Student: What holds this starting antibody Fv on its target, an HTH-type FeoC domain-containing transcriptional regulator from the PVC group?

Target: MISQIKKLLRERGPLSLRDLSLHFAMDPDALEPVLKLLVDKQQATVTLVGCSSKGCDGCSCTSLADMMVYKLAA

Starting design: VH: QVQLVQSGAEVKKPGASVKVSCKASGYTSTLYLIHWVRQAPGQRLEWMGDILPSYGITGYNQKFKGRVTITRDTSASTAYMELSSLRSEDTAVYYCARQKSVEDVSWGQGTLVTVSS VL: DIVMTQSPLSLPVTPGEPASISCRSRQSLQDSSGNNLLAWYLQKPGQSPQLLIYKASDRLSGVPDRFSGSGSGTDFTLKISRVEAEDVGVYYCFQFLQLPYTFGGGTKLEIK

Co-folded model of the target and the binder:
Amino acid sequence: MISQIKKLLRERGPLSLRDLSLHFAMDPDALEPVLKLLVDKQQATVTLVGCSSKGCDGCSCTSLADMMVYKLAA
Amino acid sequence: QVQLVQSGAEVKKPGASVKVSCKASGYTSTLYLIHWVRQAPGQRLEWMGDILPSYGITGYNQKFKGRVTITRDTSASTAYMELSSLRSEDTAVYYCARQKSVEDVSWGQGTLVTVSS
Amino acid sequence: DIVMTQSPLSLPVTPGEPASISCRSRQSLQDSSGNNLLAWYLQKPGQSPQLLIYKASDRLSGVPDRFSGSGSGTDFTLKISRVEAEDVGVYYCFQFLQLPYTFGGGTKLEIK
Repeated sequence: MISQIKKLLRERGPLSLRDLSLHFAMDPDALEPVLKLLVDKQQATVTLVGCSSKGCDGCSCTSLADMMVYKLAA
Repeated sequence: QVQLVQSGAEVKKPGASVKVSCKASGYTSTLYLIHWVRQAPGQRLEWMGDILPSYGITGYNQKFKGRVTITRDTSASTAYMELSSLRSEDTAVYYCARQKSVEDVSWGQGTLVTVSS
Repeated sequence: DIVMTQSPLSLPVTPGEPASISCRSRQSLQDSSGNNLLAWYLQKPGQSPQLLIYKASDRLSGVPDRFSGSGSGTDFTLKISRVEAEDVGVYYCFQFLQLPYTFGGGTKLEIK
């Protein structure tokens, strides 16, 4: 699971919790703890993005899963 | 069932600080925001800021820049809002609200903060 | 900041009659998917705000169907088909498109 997430983020760049949930067919509440392990180990970062024209590409902003964007750490 | 319980009413003098707590109970998920909203007497509701407790990520209304600090204690399921350099116009009821989605929002009971000389 | 303007400021209504509350924003409240990020709250006397309508027109579970929301972009309306005594309070529209999130000035619904 963790290596697959890292591979996906490496290939596609930043992805929302919603995007990752759809890709792995997992509920956001079940997937988020795995992503938090990556963030806690500084292997990924998370940004909370708004739905303004600035900083949110294609987001619907109807749930927190749309607003949490993950990317690999440098 | 999620319940938000806020700390009790406070009376402060100008120039002091106040720290209001908001404790969530009946809670099973880490995916939510805690918002802080205030309402001065006879005035509209005013959004002050929020926090994503799992990561400690905050957002602030720039109107309160430098005076408001939002924090959390994840082990106690509690968020805090601290407002410094209090003025009489900061007299208001301060609410916390938990939001999991646009349709899943719960509000605390409110905390009256009175600032008077 | 997105300025939210409500009208009327005060709305006295005879029980059983309809009520209509307007909310206008200075800029579009649509996200990139076309959702209108506008909510309607009711604050009854002495109580915390309660959510009635989200995404302009979606009624929260448990909210009576006499409440309906409509509108898009910058113009929004909350309608109550037949006002009941329990509907008294202050109604606020609320935008959550961009920071800082902002409320309208409120509309006080009263029984006359």

Tutor: Numbering each chain sequentially, VH Y55 hydrogen-bonds to target E32 and Y70 and lies against E32, K36, V39, V46 and M68. VH L31 covers a neighboring patch, while VL meets the target's cysteine-rich loop. All structures and binding effects here are a prediction model's presumably reasonable guesses, not measurements.

Student: Take L to W at position 52 and Y to K at position 55 in VH. Both original residues touch target M68.

Tutor: The variant scores far below the start, with no reliable pose. Crowding or losing the tyrosine could be responsible.

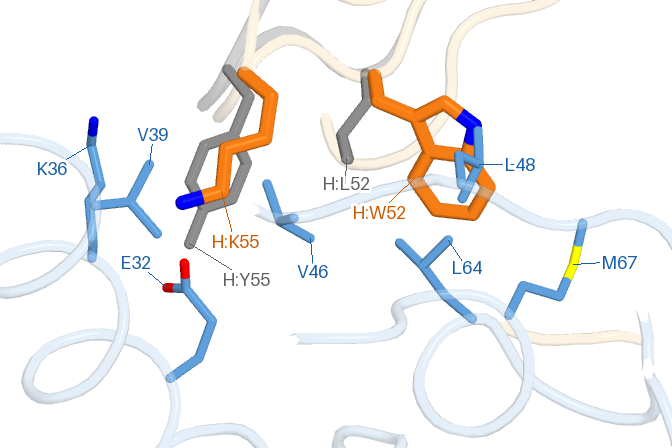
VH L to W at position 52 and Y to K at position 55, overlaid on the earlier pose near target E32, V46 and L64, with old side chains gray, new ones orange and the target blue. Only one of the repeated predictions is pictured each time, with dashes for its possible hydrogen bonds; the text goes by what most predictions agree on, which may be fewer bonds.

Student: What about VH S to T at position 54, whose backbone bonds to target K36, with Y to L at position 55?

Tutor: Predicted binding is weaker. Threonine keeps that bond and adds one to target E32, but leucine retains only V46, probably too little to replace the ring.

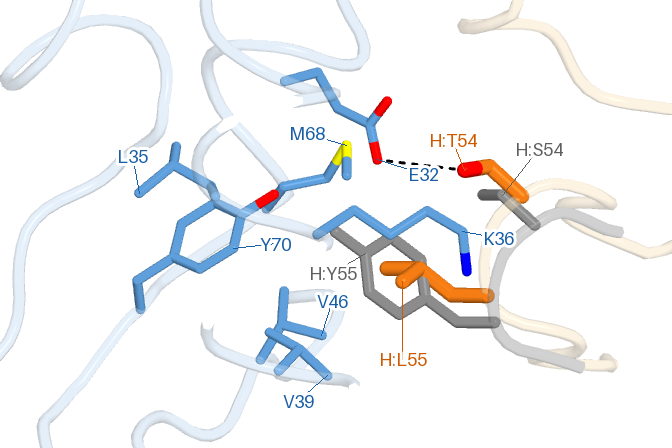
VH S to T at position 54 and Y to L at position 55, near target E32, K36 and V46.

Student: And VH L to K at position 52, on target M68, with VL F to L at position 96, which grazes target C61?

Tutor: A predicted loss. Lysine touches target L64 and M68, and leucine has no lasting contact. Although VL gains hydrogen bonds elsewhere, placing a charge among hydrophobic residues may cost more.

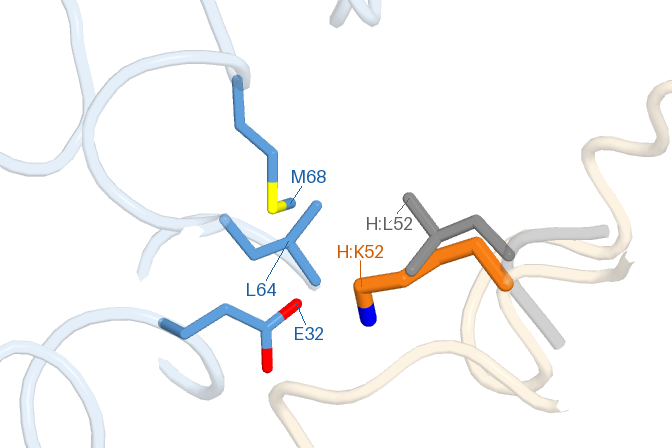
VH L to K at position 52, near target L64 and M68.

Student: Consider VH K to R at position 100 and VL S to K at position 32. The old lysine salt-bridges target D29; the serine brushes G58 and C59.

Tutor: This scores above the start and becomes the parent sequence. Arginine keeps the bridge and adds a backbone hydrogen bond with target L64. The new lysine meets target S53 and pairs with acidic D57. Either swap could explain the gain.

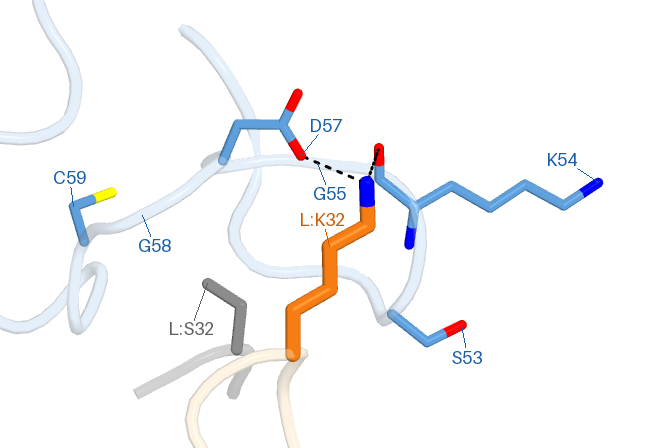
VL S to K at position 32, near target S53 and D57.

Student: How about VH Y to P at position 55, with VL L to F at position 97, which touches target C51 and S52?

Tutor: Predicted binding is much weaker. Phenylalanine holds target S52, while proline keeps only V39 and V46. VH S54 also loses its bond to target K36, suggesting that proline disturbs the loop.

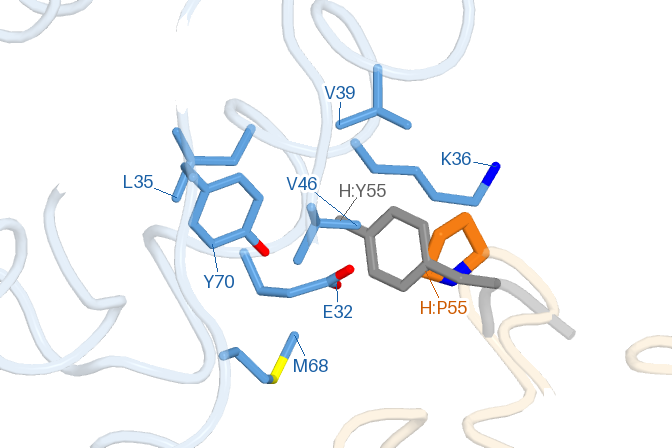
VH Y to P at position 55, near target K36, V39 and V46.

Student: What of VH V to I at position 102, on target T62, with VL Q to L at position 30, which lacks a regular partner?

Tutor: It scores about level, so the parent sequence stays. Isoleucine preserves the packing and backbone bond, and leucine remains unengaged. VL loses the bridge to target D57 and a T62 contact, apparently at little cost.

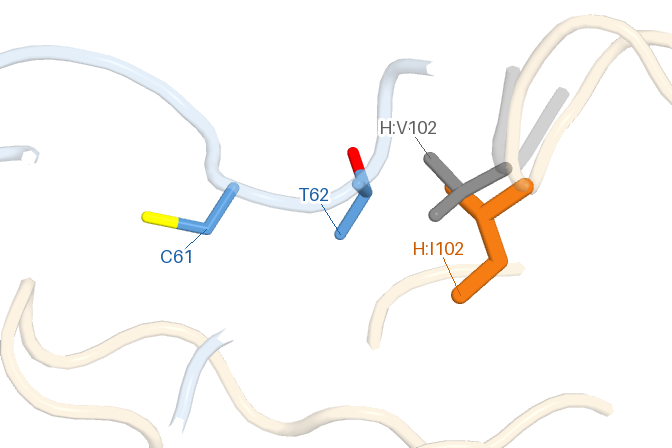
VH V to I at position 102, near target C61 and T62.

Student: Suppose VH takes L to W at position 33, on target L64, and Y to F at position 55.

Tutor: A large predicted loss, leaving no dependable pose. Phenylalanine lacks the hydrogen-bonding hydroxyl and tryptophan may be too bulky, but their effects cannot be separated.

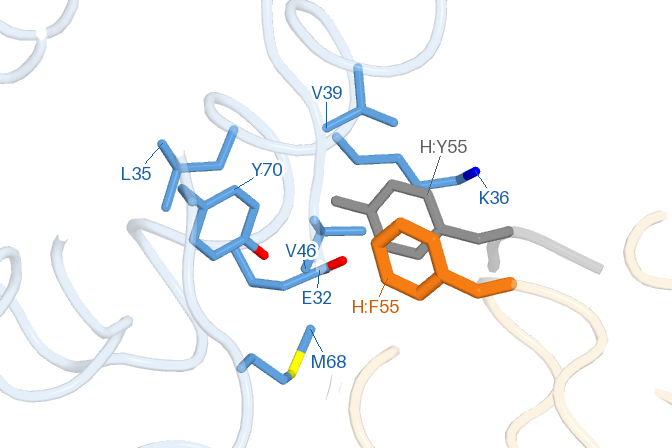
VH Y to F at position 55, near target E32 and Y70.

Student: And VH S to W at position 101 alone? Serine rests against target S63.

Tutor: That scores below the parent sequence. Tryptophan still touches only S63, so its bulk seems to buy nothing.

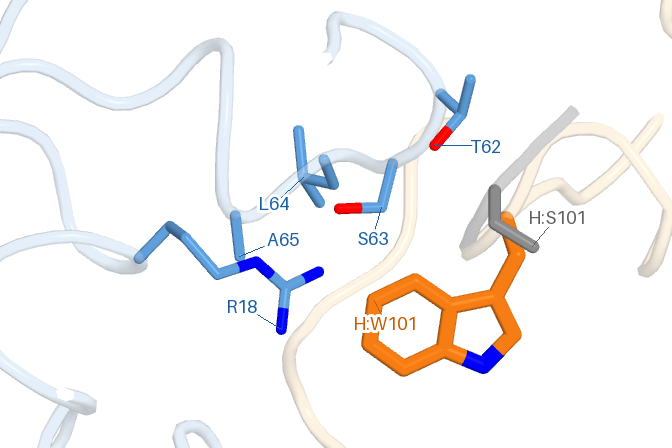
VH S to W at position 101, near target S63.

Student: What happens with VH Y to R at position 55 and VL K to H at position 55, where lysine touches target T62?

Tutor: The pair is predicted to destabilize the complex greatly, and its placement is uncertain. Arginine may fit the tyrosine's largely hydrophobic site poorly, though histidine could contribute.

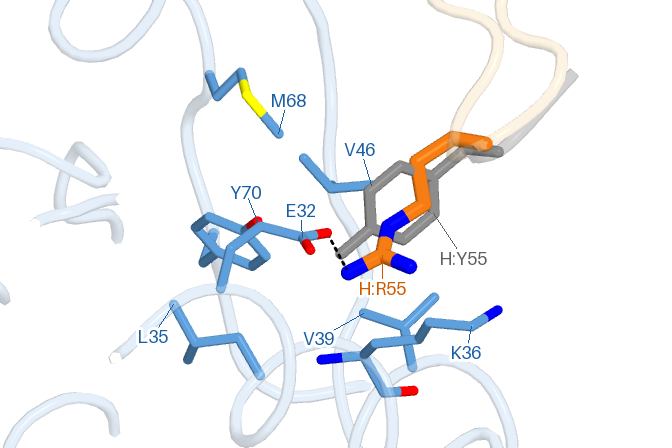
VH Y to R at position 55, near target E32, V39 and M68.

Student: Take VL F to Q at position 96 alone. The ring now just skims target C51.

Tutor: A predicted gain, and it is carried forward. Glutamine makes no persistent contact, but VL D31 and S33 gain hydrogen bonds to the target's backbone from C59 to C61, while the D57 bridge disappears. The benefit looks indirect, perhaps through loop repositioning.

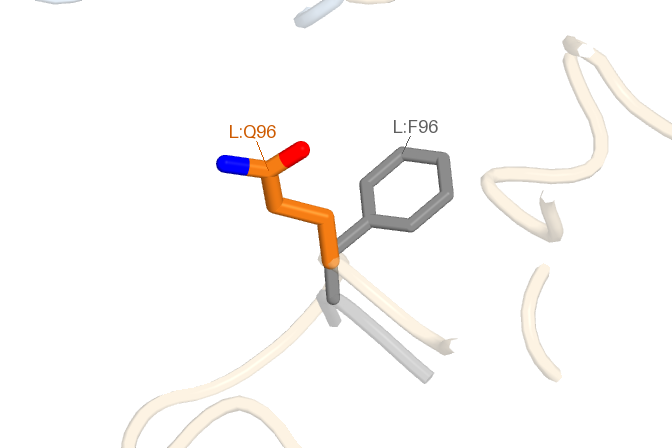
VL F to Q at position 96, with no target residue close enough to draw.

Student: How about VH L to M at position 33 with VL D to K at position 31? Leucine touches target L64; aspartate touches C51, S60 and C61, bonding to C61's backbone.

Tutor: Predicted binding is stronger, making this the parent sequence. Methionine spans target L48 and L64. Lysine bonds to the backbone of target C51 and C56, and VL N35 to that of S60, although VL S33 loses bonds. Longer, flexible side chains may reach better at either site.

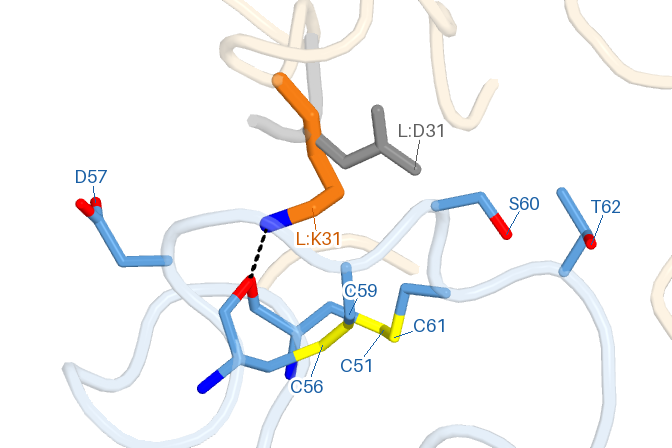
VL D to K at position 31, near target C51, C56 and C61.

Student: Consider VH V to E at position 102, on target T62, and VL L to I at position 37, on target C51.

Tutor: The variant scores far below the parent sequence. Glutamate keeps target T62 and bonds to S60, while isoleucine shifts to C61. VL loses its hydrogen bonds to target C51 and S60, which may outweigh the new contacts.

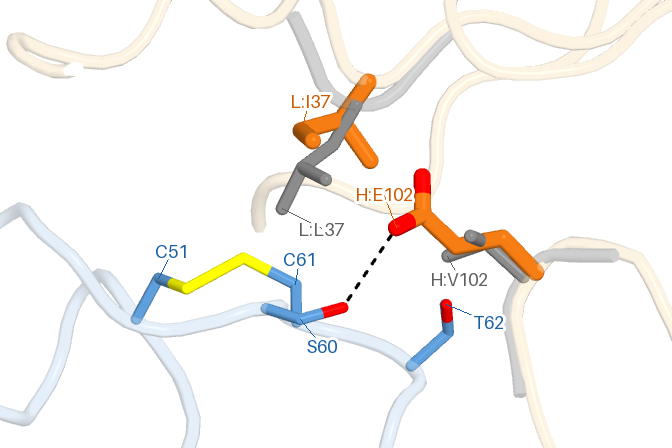
VH V to E at position 102 and VL L to I at position 37, near target C51, S60, C61 and T62.

Student: In VH, what about L to A at position 31 and L to F at position 52? Both leucines touch target M68, and the first also covers L17, P28, D29 and L64.

Tutor: Predicted binding is far weaker, without a trustworthy pose. Alanine probably leaves that patch uncovered, and phenylalanine may crowd its neighbors.

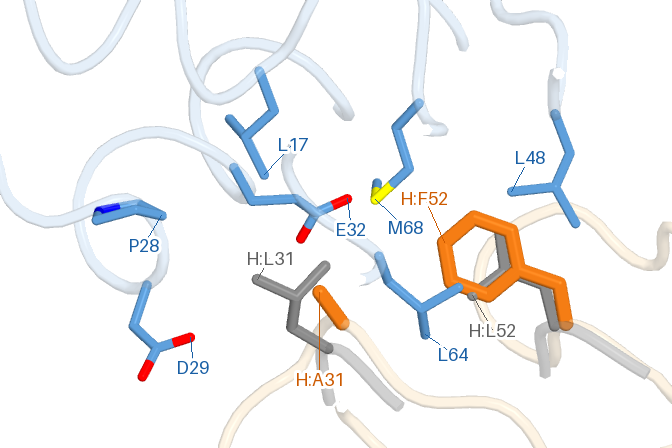
VH L to A at position 31 and L to F at position 52, near target L17, P28 and M68.

Student: And VH Y to W at position 32, which grazes target L64, with VL N to L at position 35, which bonds to target S60?

Tutor: A large predicted loss. Tryptophan still hardly reaches L64. Leucine touches S60 without the hydrogen bond, and VL K31 loses its bond to target C56, so a frayed polar network is plausible.

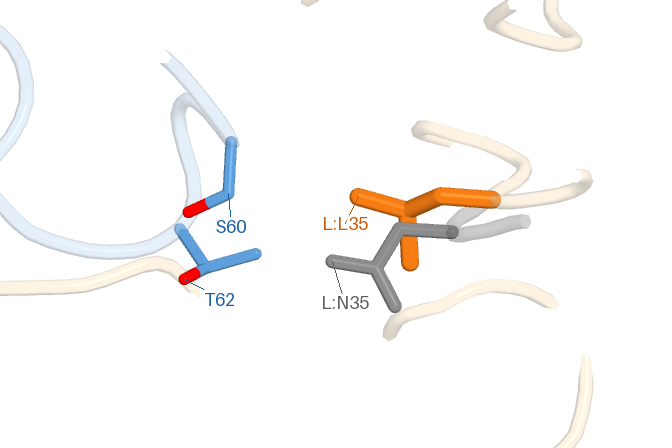
VL N to L at position 35, near target S60 and T62.

Student: What about VH S to H at position 101, on target S63, with VL L to N at position 97, on target C51 and S52?

Tutor: This is predicted to destabilize the complex severely. Histidine keeps S63, but asparagine merely brushes S52. VH L31 trades target L64 for E32, and VL K31 releases target C56. Reduced hydrophobic packing may be part of the cause.

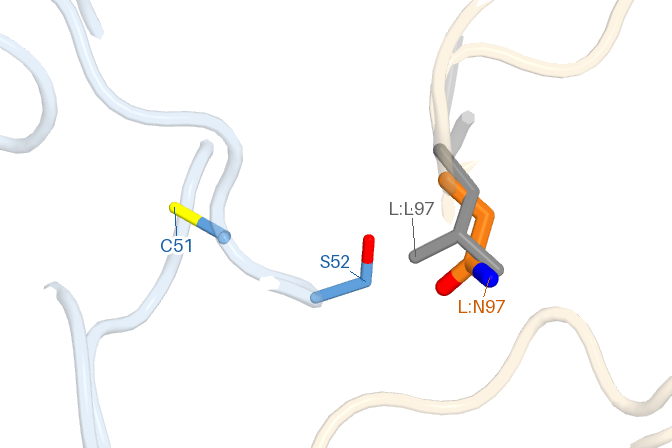
VL L to N at position 97, near target C51 and S52.

Student: Which design comes out best?

Tutor: The one carrying VH M33 and R100 with VL K31, K32 and Q96. It scores far above the start, with a confidently predicted interface.

Final design: VH: QVQLVQSGAEVKKPGASVKVSCKASGYTSTLYMIHWVRQAPGQRLEWMGDILPSYGITGYNQKFKGRVTITRDTSASTAYMELSSLRSEDTAVYYCARQRSVEDVSWGQGTLVTVSS VL: DIVMTQSPLSLPVTPGEPASISCRSRQSLQKKSGNNLLAWYLQKPGQSPQLLIYKASDRLSGVPDRFSGSGSGTDFTLKISRVEAEDVGVYYCFQQLQLPYTFGGGTKLEIK

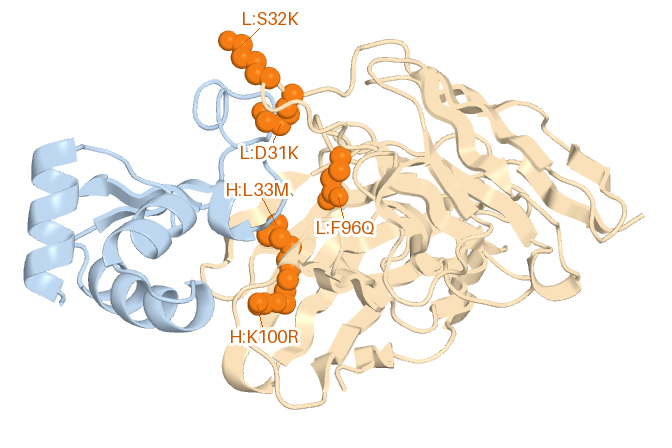
The final complex, with the target pale blue, the binder pale orange and changed side chains as orange spheres.

Student: So what does this target want?

Tutor: In VH, the predictions favor tyrosine at 55 for packing and hydrogen bonds, and medium-sized hydrophobic residues at 31, 33 and 52 around target L64 and M68. They also favor arginine at VH 100 facing target D29, a small residue at 101, and valine or isoleucine at 102.

In VL, they favor lysines at 31 and 32 and asparagine at 35 along the cysteine-rich loop, leucines at 37 and 97 against target C51, and glutamine at 96.

They argue against replacing VH Y55, crowding nearby sites with large rings, or putting charge at VH 52 or 102. Most swaps come in pairs, however, so only the preferences at VH 101 and VL 96 rest on isolated changes.